# Nanobody substitutions at the surface of a DUF4265 protein

The target was a DUF4265 domain-containing protein from Actinomycetes.

Target sequence: MRTVFVFPTGERAETVASLDRYLPKQRNPWTLDGNLYIDIEDEQTGYLFSDWDPEDVAILEAAVGHHPTWAVQIDISGRIDGTTEVHRMIALLLEHGGVATDDYTPHPWTLPEILSGAVDGLRFFDFRGYRELTREDERF

Starting nanobody, numbered sequentially along the chain: QLQLVESGGGLVQAGGSLRLSCTASGSTNYYGWFRQGPGKEREFVAVINTNGGSAYYVDSVKGRFTISRDNAKNTLYLQMNSLKSEDTAVYYCAAYVLGLTRKKYWGKGTRVTVSS

A model of the two together, with the target as the first chain:
């Protein structure tokens, strides 16, 4: 399952309220059409940064100005592409600032970067684009 | 294969300035500077992406160091001002490769020594 972490500016409670408002029948954990699974990952669970290289945590800390103690975790079903759905959720969650990370680069993406699109023709969480970049093609 | 060549290291007095350069053999989406001081773990210093110019710095260098890129020359810079003895380290240029993994390509490093 592919995963996105979102680190919004502001308080955890404000983020919960935004998710409740946008997904009013699907309260913590949230789902979008049974294809995105959205929850808050708190640091005290021990899972928030368990798979992160220390350098990547340090870059994130520099991007947000502190050590994050919570994040929105979005898990994406293998049943869909998910790019459009993820971008909609990110636009909601980062409306007032913050950064997000995908599975493909260690870069903490700002919302303007995500909206402007391309890193070498790729967008944030562009599963098909990243798969085509990593495809082993024959060279002639 | 992405190749990274660093230059600009040397001996400098505290309070002085130095400019590091890193020339890449091809375009990449993410460039950064890392350093390893005597007896210390490698630490991130500054990173910049190529699409929007976002830059992030470790707190100990904010306001003193500036990362920049000249896309026409495929060259990454680190302007280091107000140098302190604790800035003494081997400085490594790094680039991230897009793909299935967050693979980093590293230069061989350039030594910066800040004397009292």
């Amino acid at each position: 399952m592919r995963t996105v972490f979102v680190f919004p500016t502001g308080e955890r409670a404000e983020t919960v309220a935004s998710l409740d408002r946008y997904l009013p029948k699907q309260r913590n954990p949230w789902t979008l059409d049974g294809n995105l699974y959205i929850d808050i990952e708190d640091e005290q669970t021990g899972y928030l940064f368990s798979d992160w290289d220390p350098e990547d945590v340090a870059i994130l800390e520099a991007a947000v100005g502190h050590h994050p103690t919570w994040a929105v975790q979005i898990d994406i079903s293998g049943r869909i592409d998910g790019t459009t759905e993820v971008h909609r959720m990110i636009a909601l969650l980062l409306e007032h600032g913050g950064v997000a990370t995908d599975d493909y680069t260690p870069h903490p993406w700002t919302l303007p970067e995500i909206l402007s699109g391309a890193v070498d023709g790729l967008r944030f969480f562009d599963f098909r684009g990243y798969r085509e970049l990593t495809r082993e093609d024959e060279r002639f | 294969q992405l190749q990274l060549v660093e230059s600009g290291g040397g001996l400098v007095q505290a309070g002085g300035s130095l400019r590091l350069s890193c020339t890449a053999s091809g375009s990449t989406n993410y460039y950064g500077w890392f350093r390893q001081g005597p007896g210390k773990e490698r630490e991130f210093v500054a990173v910049i992406n190529t699409n929007g110019g976002s830059a992030y710095y470790v707190d100990s260098v904010k306001g003193r160091f500036t990362i920049s890129r000249d896309n026409a020359k495929n060259t990454l810079y680190l302007q280091m001002n107000s140098l302190k003895s604790e800035d003494t380290a081997v400085y490594y240029c790094a680039a991230y490769v897009l793909g299935l993994t967050r693979k980093k390509y590293w230069g061989k490093g350039t030594r910066v020594t800040v004397s009292s």

All structures and binding effects described here were predicted by computation, not measured in experiments.

## The CDR2 and CDR3 loops

Trial 1 introduced T50W+L98F, and predicted binding was stronger. Binder T50 had lacked a steady partner, whereas W50 lay against target H107, W109, V119 and L122 and hydrogen-bonded to the V119 backbone. F98 kept the leucine's contact with target Y130 and exchanged L133 for T105, P106 and L122. The larger rings probably buried more nonpolar surface, although their separate contributions were unresolved. This variant became the incumbent.

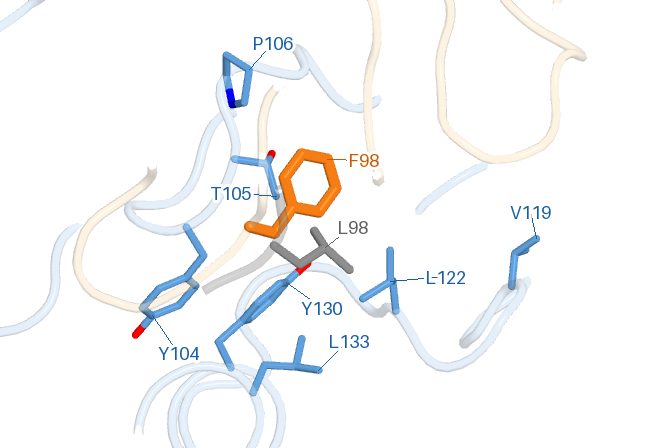
L98F near target T105, P106, L122 and Y130, with the old side chain gray, the new one orange and target residues blue. In every panel, a dashed line is a polar contact in that particular model; the text goes by what most predictions agree on, which may be fewer bonds.

Trial 2, G99S+L100G, was computed to be highly unfavorable. Binder G99 had formed a backbone-to-backbone hydrogen bond with target Y104, while L100 had contacted target Y104, F127, Y130 and R131 and bonded through its backbone to T134. The variant could not be placed reliably. Losing the leucine's nonpolar bulk or the glycine's backbone freedom may have unsettled the loop, and neither substitution was kept.

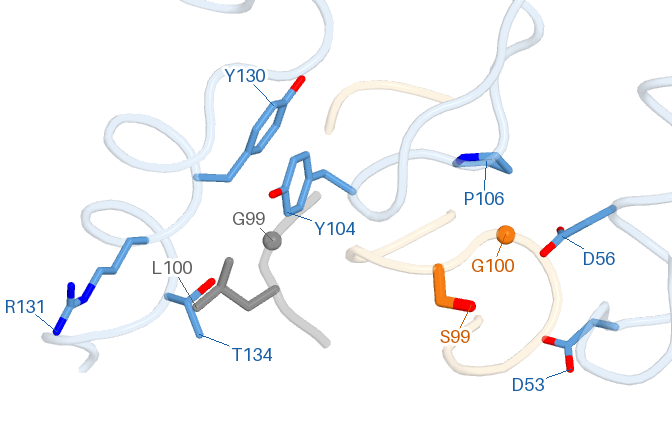
G99S+L100G, superimposed on the incumbent's pose near target Y104, Y130, R131 and T134.

With K103D+K104Y in trial 3, predicted binding was much weaker. Binder K103 had no persistent contact, but K104 had formed salt bridges with target D53 and E55. No dependable binding mode emerged. Removing two positive charges and adding a negative one probably suited this acidic patch poorly, and both lysines stayed.

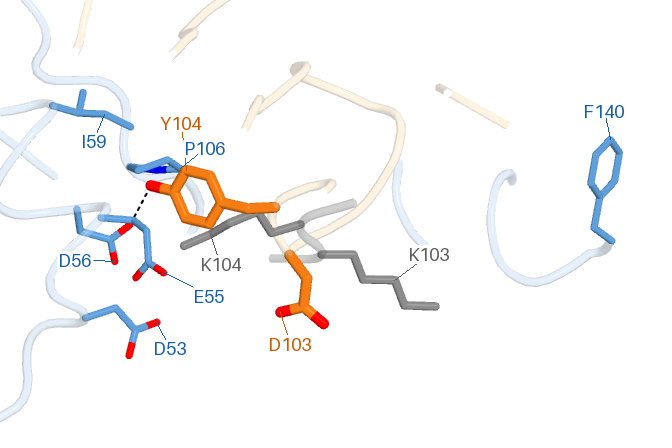
K103D+K104Y beside target D53, E55 and D56.

Trial 4 combined G99D+K103L, and the predicted effect was strongly negative. The variant's position on the target was uncertain, as was the fate of the hydrogen bond between binder G99 and target Y104. Since binder K103 had no steady partner, suspicion fell on the replaced glycine, though the more negative overall charge could also have mattered. The incumbent remained.

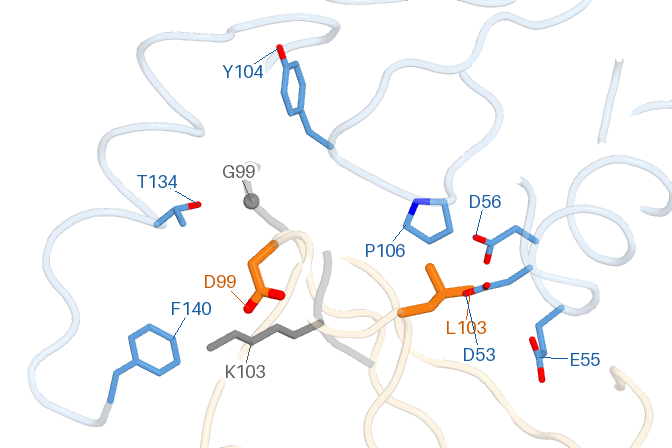
G99D+K103L, overlaid on the incumbent's pose with target D53, D56 and Y104.

The trial 5 variant, S54Y+L100W, was predicted to bind worse and was set aside. Binder Y54 preserved the serine's hydrogen bond to target E113 and also rested against that residue. W100, however, retained only target R131 among the leucine's partners, and binder Y56 lost its hydrogen bond to the target P108 backbone. The rigid indole may have fitted poorly where the smaller leucine had nestled.

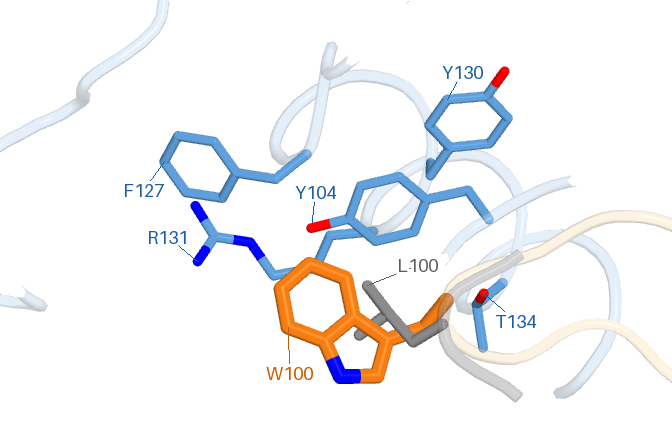
L100W with target Y104, F127, Y130, R131 and T134.

## Side chains around target P106 to P108

In trial 6, N51L+Y56W made predicted binding far weaker. Binder N51 had touched target V119, and Y56 had spanned target A62, A63, H107 and P108 while hydrogen-bonding to the P108 backbone. Modelling gave no trustworthy arrangement for the variant. Tryptophan may have been too bulky to reproduce the tyrosine's fit, but the leucine could have contributed too. Both were dropped.

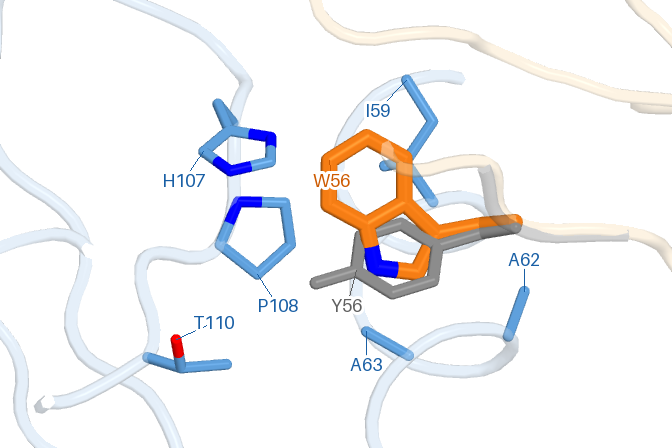
Y56W, superimposed on the incumbent's pose beside target A62, A63, H107 and P108.

Trial 7 tested Y30N+Y96N, which was computed to be very unfavorable. Both binder tyrosines had leaned on target P106, and Y30 had also contacted and hydrogen-bonded to target H107. The variant had no well-defined placement. Aromatic rings pair well with proline, and small polar amides probably could not supply the same cover. The incumbent was unchanged.

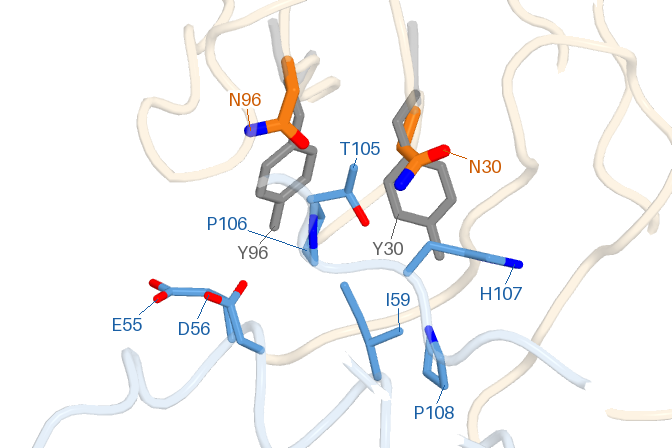
Y30N+Y96N, overlaid on the incumbent's pose near target T105, P106 and H107.

Trial 8 tested N29V+Y30V, which was predicted to bind far better. Binder N29 had touched target L122, and Y30 had engaged target P106 and H107, yet neither valine made a lasting contact. Instead the nanobody shifted, bringing its Y31 against target P106 and its N49 against target H107 and W109, while binder W50, F98 and L100 gave up some contacts. The valines may have acted indirectly, reshaping CDR1 so that other residues seated better. This variant became the incumbent.

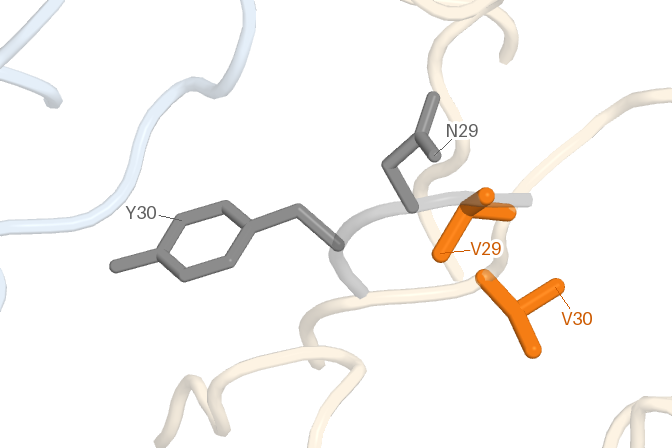
N29V+Y30V, with the earlier binder superimposed on the new pose.

## CDR2 and the neighboring loops

For W50T+T101G in trial 9, the predicted effect was large and negative. Binder W50 had covered target W109, V119 and L122, whereas threonine held none of them. Binder position 101 merely traded a glancing contact with target D103 for one with Y104, and binder N51 lost target V119. Uncovering the hydrophobic patch was a plausible cause, though the added glycine could also have loosened CDR3. The pair was discarded.

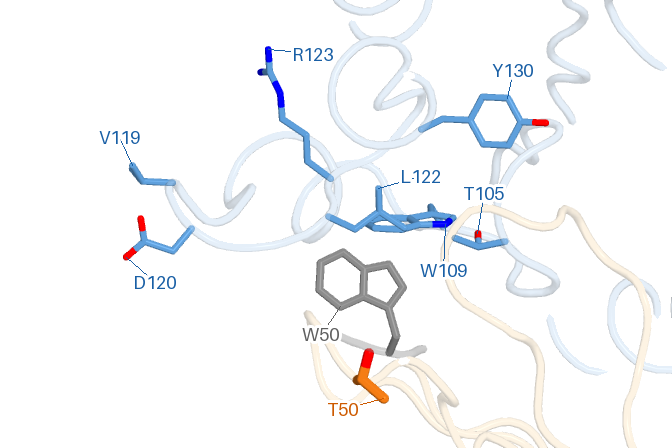
W50T facing target W109, V119 and L122.

Trial 10 made I48M+S54I, and predicted binding was much weaker. Binder I48 had only grazed target H107, but S54 had hydrogen-bonded to target H107 and E113 through both backbone and side chain. The variant's binding geometry was unresolved. Isoleucine lacks a hydroxyl and may have crowded this polar site, although an effect of the methionine could not be excluded. Neither was retained.

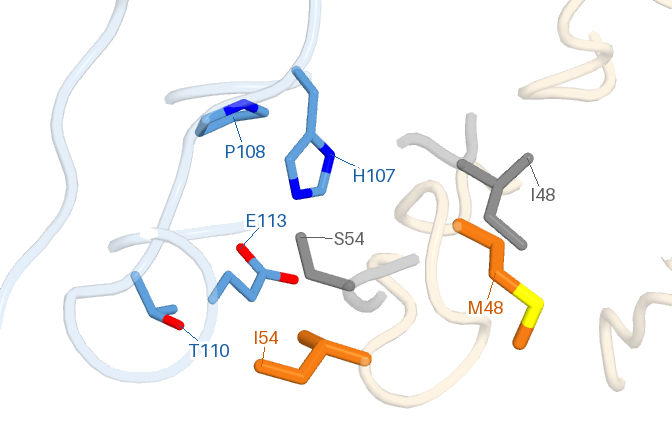
I48M+S54I near target H107, P108, T110 and E113.

The substitutions of trial 11, V30F+T101G, were computed to be strongly unfavorable. Binder V30 had no steady partner, T101 had only brushed target D103, and no reliable complex was obtained, so contacts did not explain the result. A ring at binder position 30 might have opposed the shift seen in trial 8, or glycine might have made CDR3 too mobile. The incumbent stood.

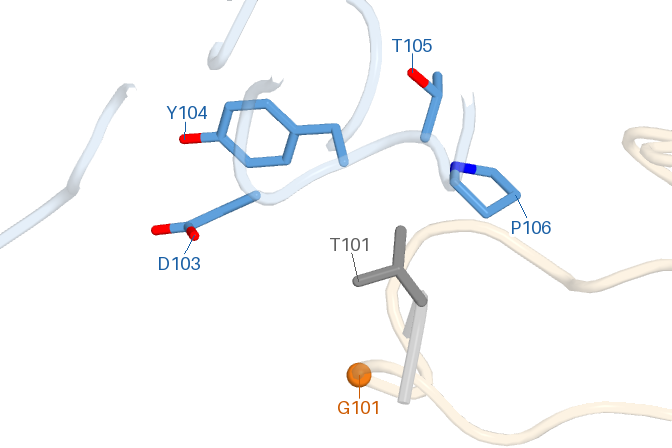
T101G, overlaid on the incumbent's pose alongside target D103 to P106.

Carrying G53Y+Y56F, the trial 12 variant was predicted to bind worse and was not adopted. Binder Y53 made fuller contact with target E113 than glycine had. F56 still met target A62, A63 and P108, but lost H107 and the hydrogen bond to the P108 backbone. Binder S54 also lost its backbone bond to target H107. The pattern suggested a role for the Y56 hydroxyl without isolating it.

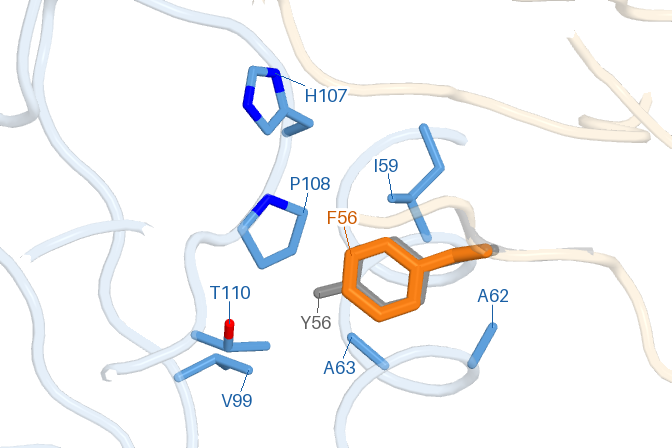
Y56F among target A62, A63, H107 and P108.

## The surroundings of target D103 to W109

Trial 13 paired N49V+G99E, with a strongly negative predicted effect. Binder V49 kept the asparagine's contact with target H107 but not W109, and binder S54 lost its hydrogen bonds to H107. Where binder G99 had by now lacked a steady partner, glutamate sat close to target E136. Charge repulsion and a disturbed polar network were both plausible costs, and the pair was rejected.

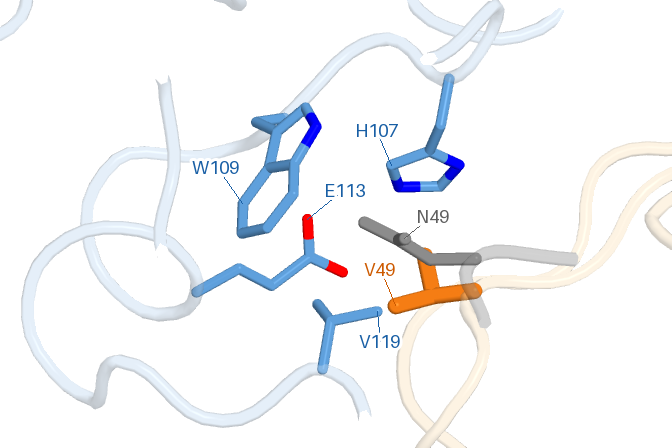
N49V beside target H107, W109 and E113.

Predicted binding for N49G+T101R, in trial 14, was weaker. Unlike the threonine, which had skimmed target D103, binder R101 formed a salt bridge with target D56, hydrogen-bonded to the D102 backbone and lay along D103 to P106. Binder G49, however, lost target W109 and scarcely reached H107, and the bonds from binder S54 to H107 again disappeared. These losses may have outweighed whatever the arginine offered, and the incumbent stayed.

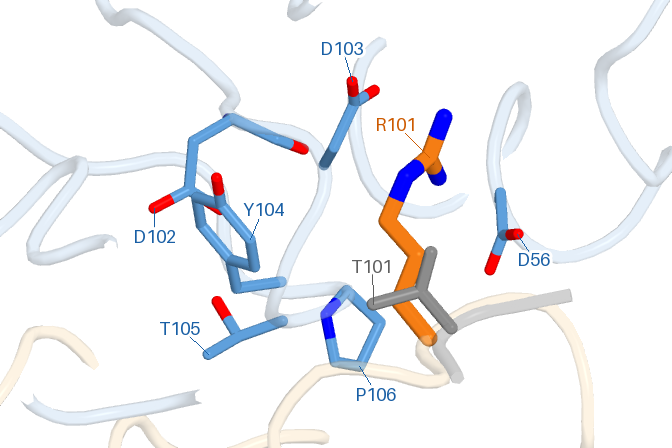
T101R with target D56 and D102 to P106.

In trial 15, T101G+K103Y was computed to be highly unfavorable and was not carried forward. Neither original binder residue had more than a marginal contact, and the variant could not be positioned with certainty, leaving no explanation in the contacts. Every variant containing T101G had fared much worse, consistent with threonine supporting the loop's shape, but that substitution was never tested alone.

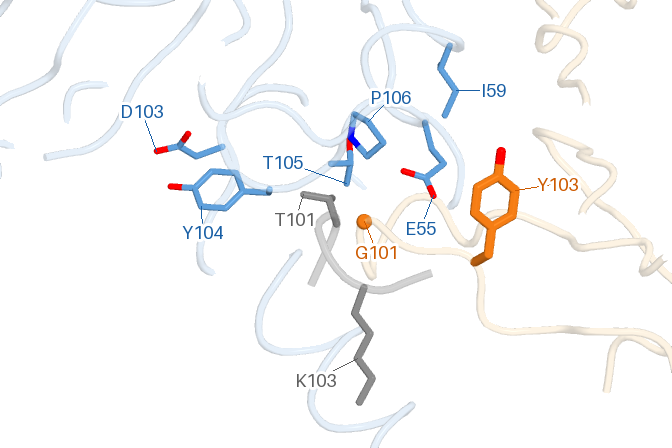
T101G+K103Y near target E55, D103 and Y104.

Trial 16 introduced V47L+G53E, and the variant was predicted to bind much worse. Binder L47 kept the valine's contact with target I59 and added P106 and H107, while E53 lost the glycine's light touch on target E113. Binder N49 lost target W109, and binder S54 lost its backbone bonds to target H107 and E113. Either the longer leucine or an acid near E113 may have displaced CDR2. The incumbent was retained.

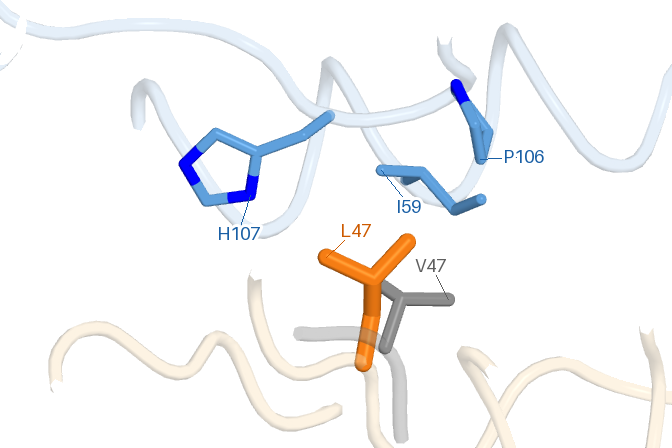
V47L against target I59, P106 and H107.

## The whole interface

The best design overall came from trial 8. It carried N29V+Y30V+T50W+L98F and was predicted to bind far better than the starting nanobody.

Final sequence: QLQLVESGGGLVQAGGSLRLSCTASGSTVVYGWFRQGPGKEREFVAVINWNGGSAYYVDSVKGRFTISRDNAKNTLYLQMNSLKSEDTAVYYCAAYVFGLTRKKYWGKGTRVTVSS

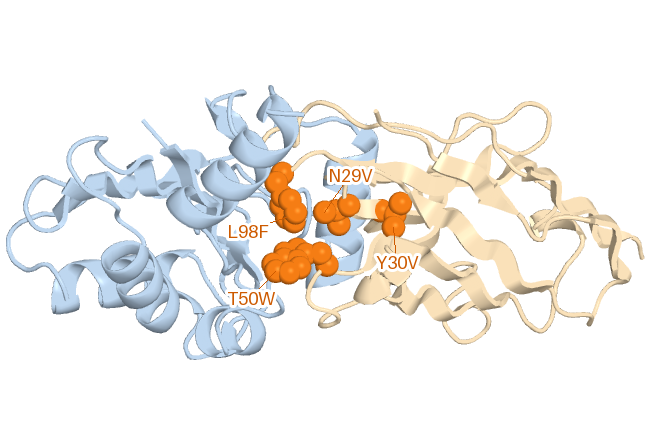
The final complex, with the target pale blue, the binder pale orange and the side chains of N29V+Y30V+T50W+L98F as orange spheres.

The predictions favored aromatic cover for the target's nonpolar surfaces: binder W50 on target W109, V119 and L122, binder F98 on target Y130 and L133, and binder Y31 and Y96 on target P106. Binder F44 and V47 covered the helix around target I59. Near target H107, the preferred side chains combined close fit with polar groups, namely binder N49, S54 and Y56. The acidic patch of target D53, E55 and D56 was matched by positive charges at binder R42 and K104.

Within the binder's loops, the predictions favored valines at 29 and 30, glycines at 53 and 99, leucine at 100 and threonine at 101, perhaps as much for shape as for contact. Although all the evidence came from paired substitutions, it argued against placing acids near the target's carboxylates, shrinking the aromatics at binder positions 50 and 96, or adding contacts at the expense of the hydrogen bonds made by binder S54 and Y56.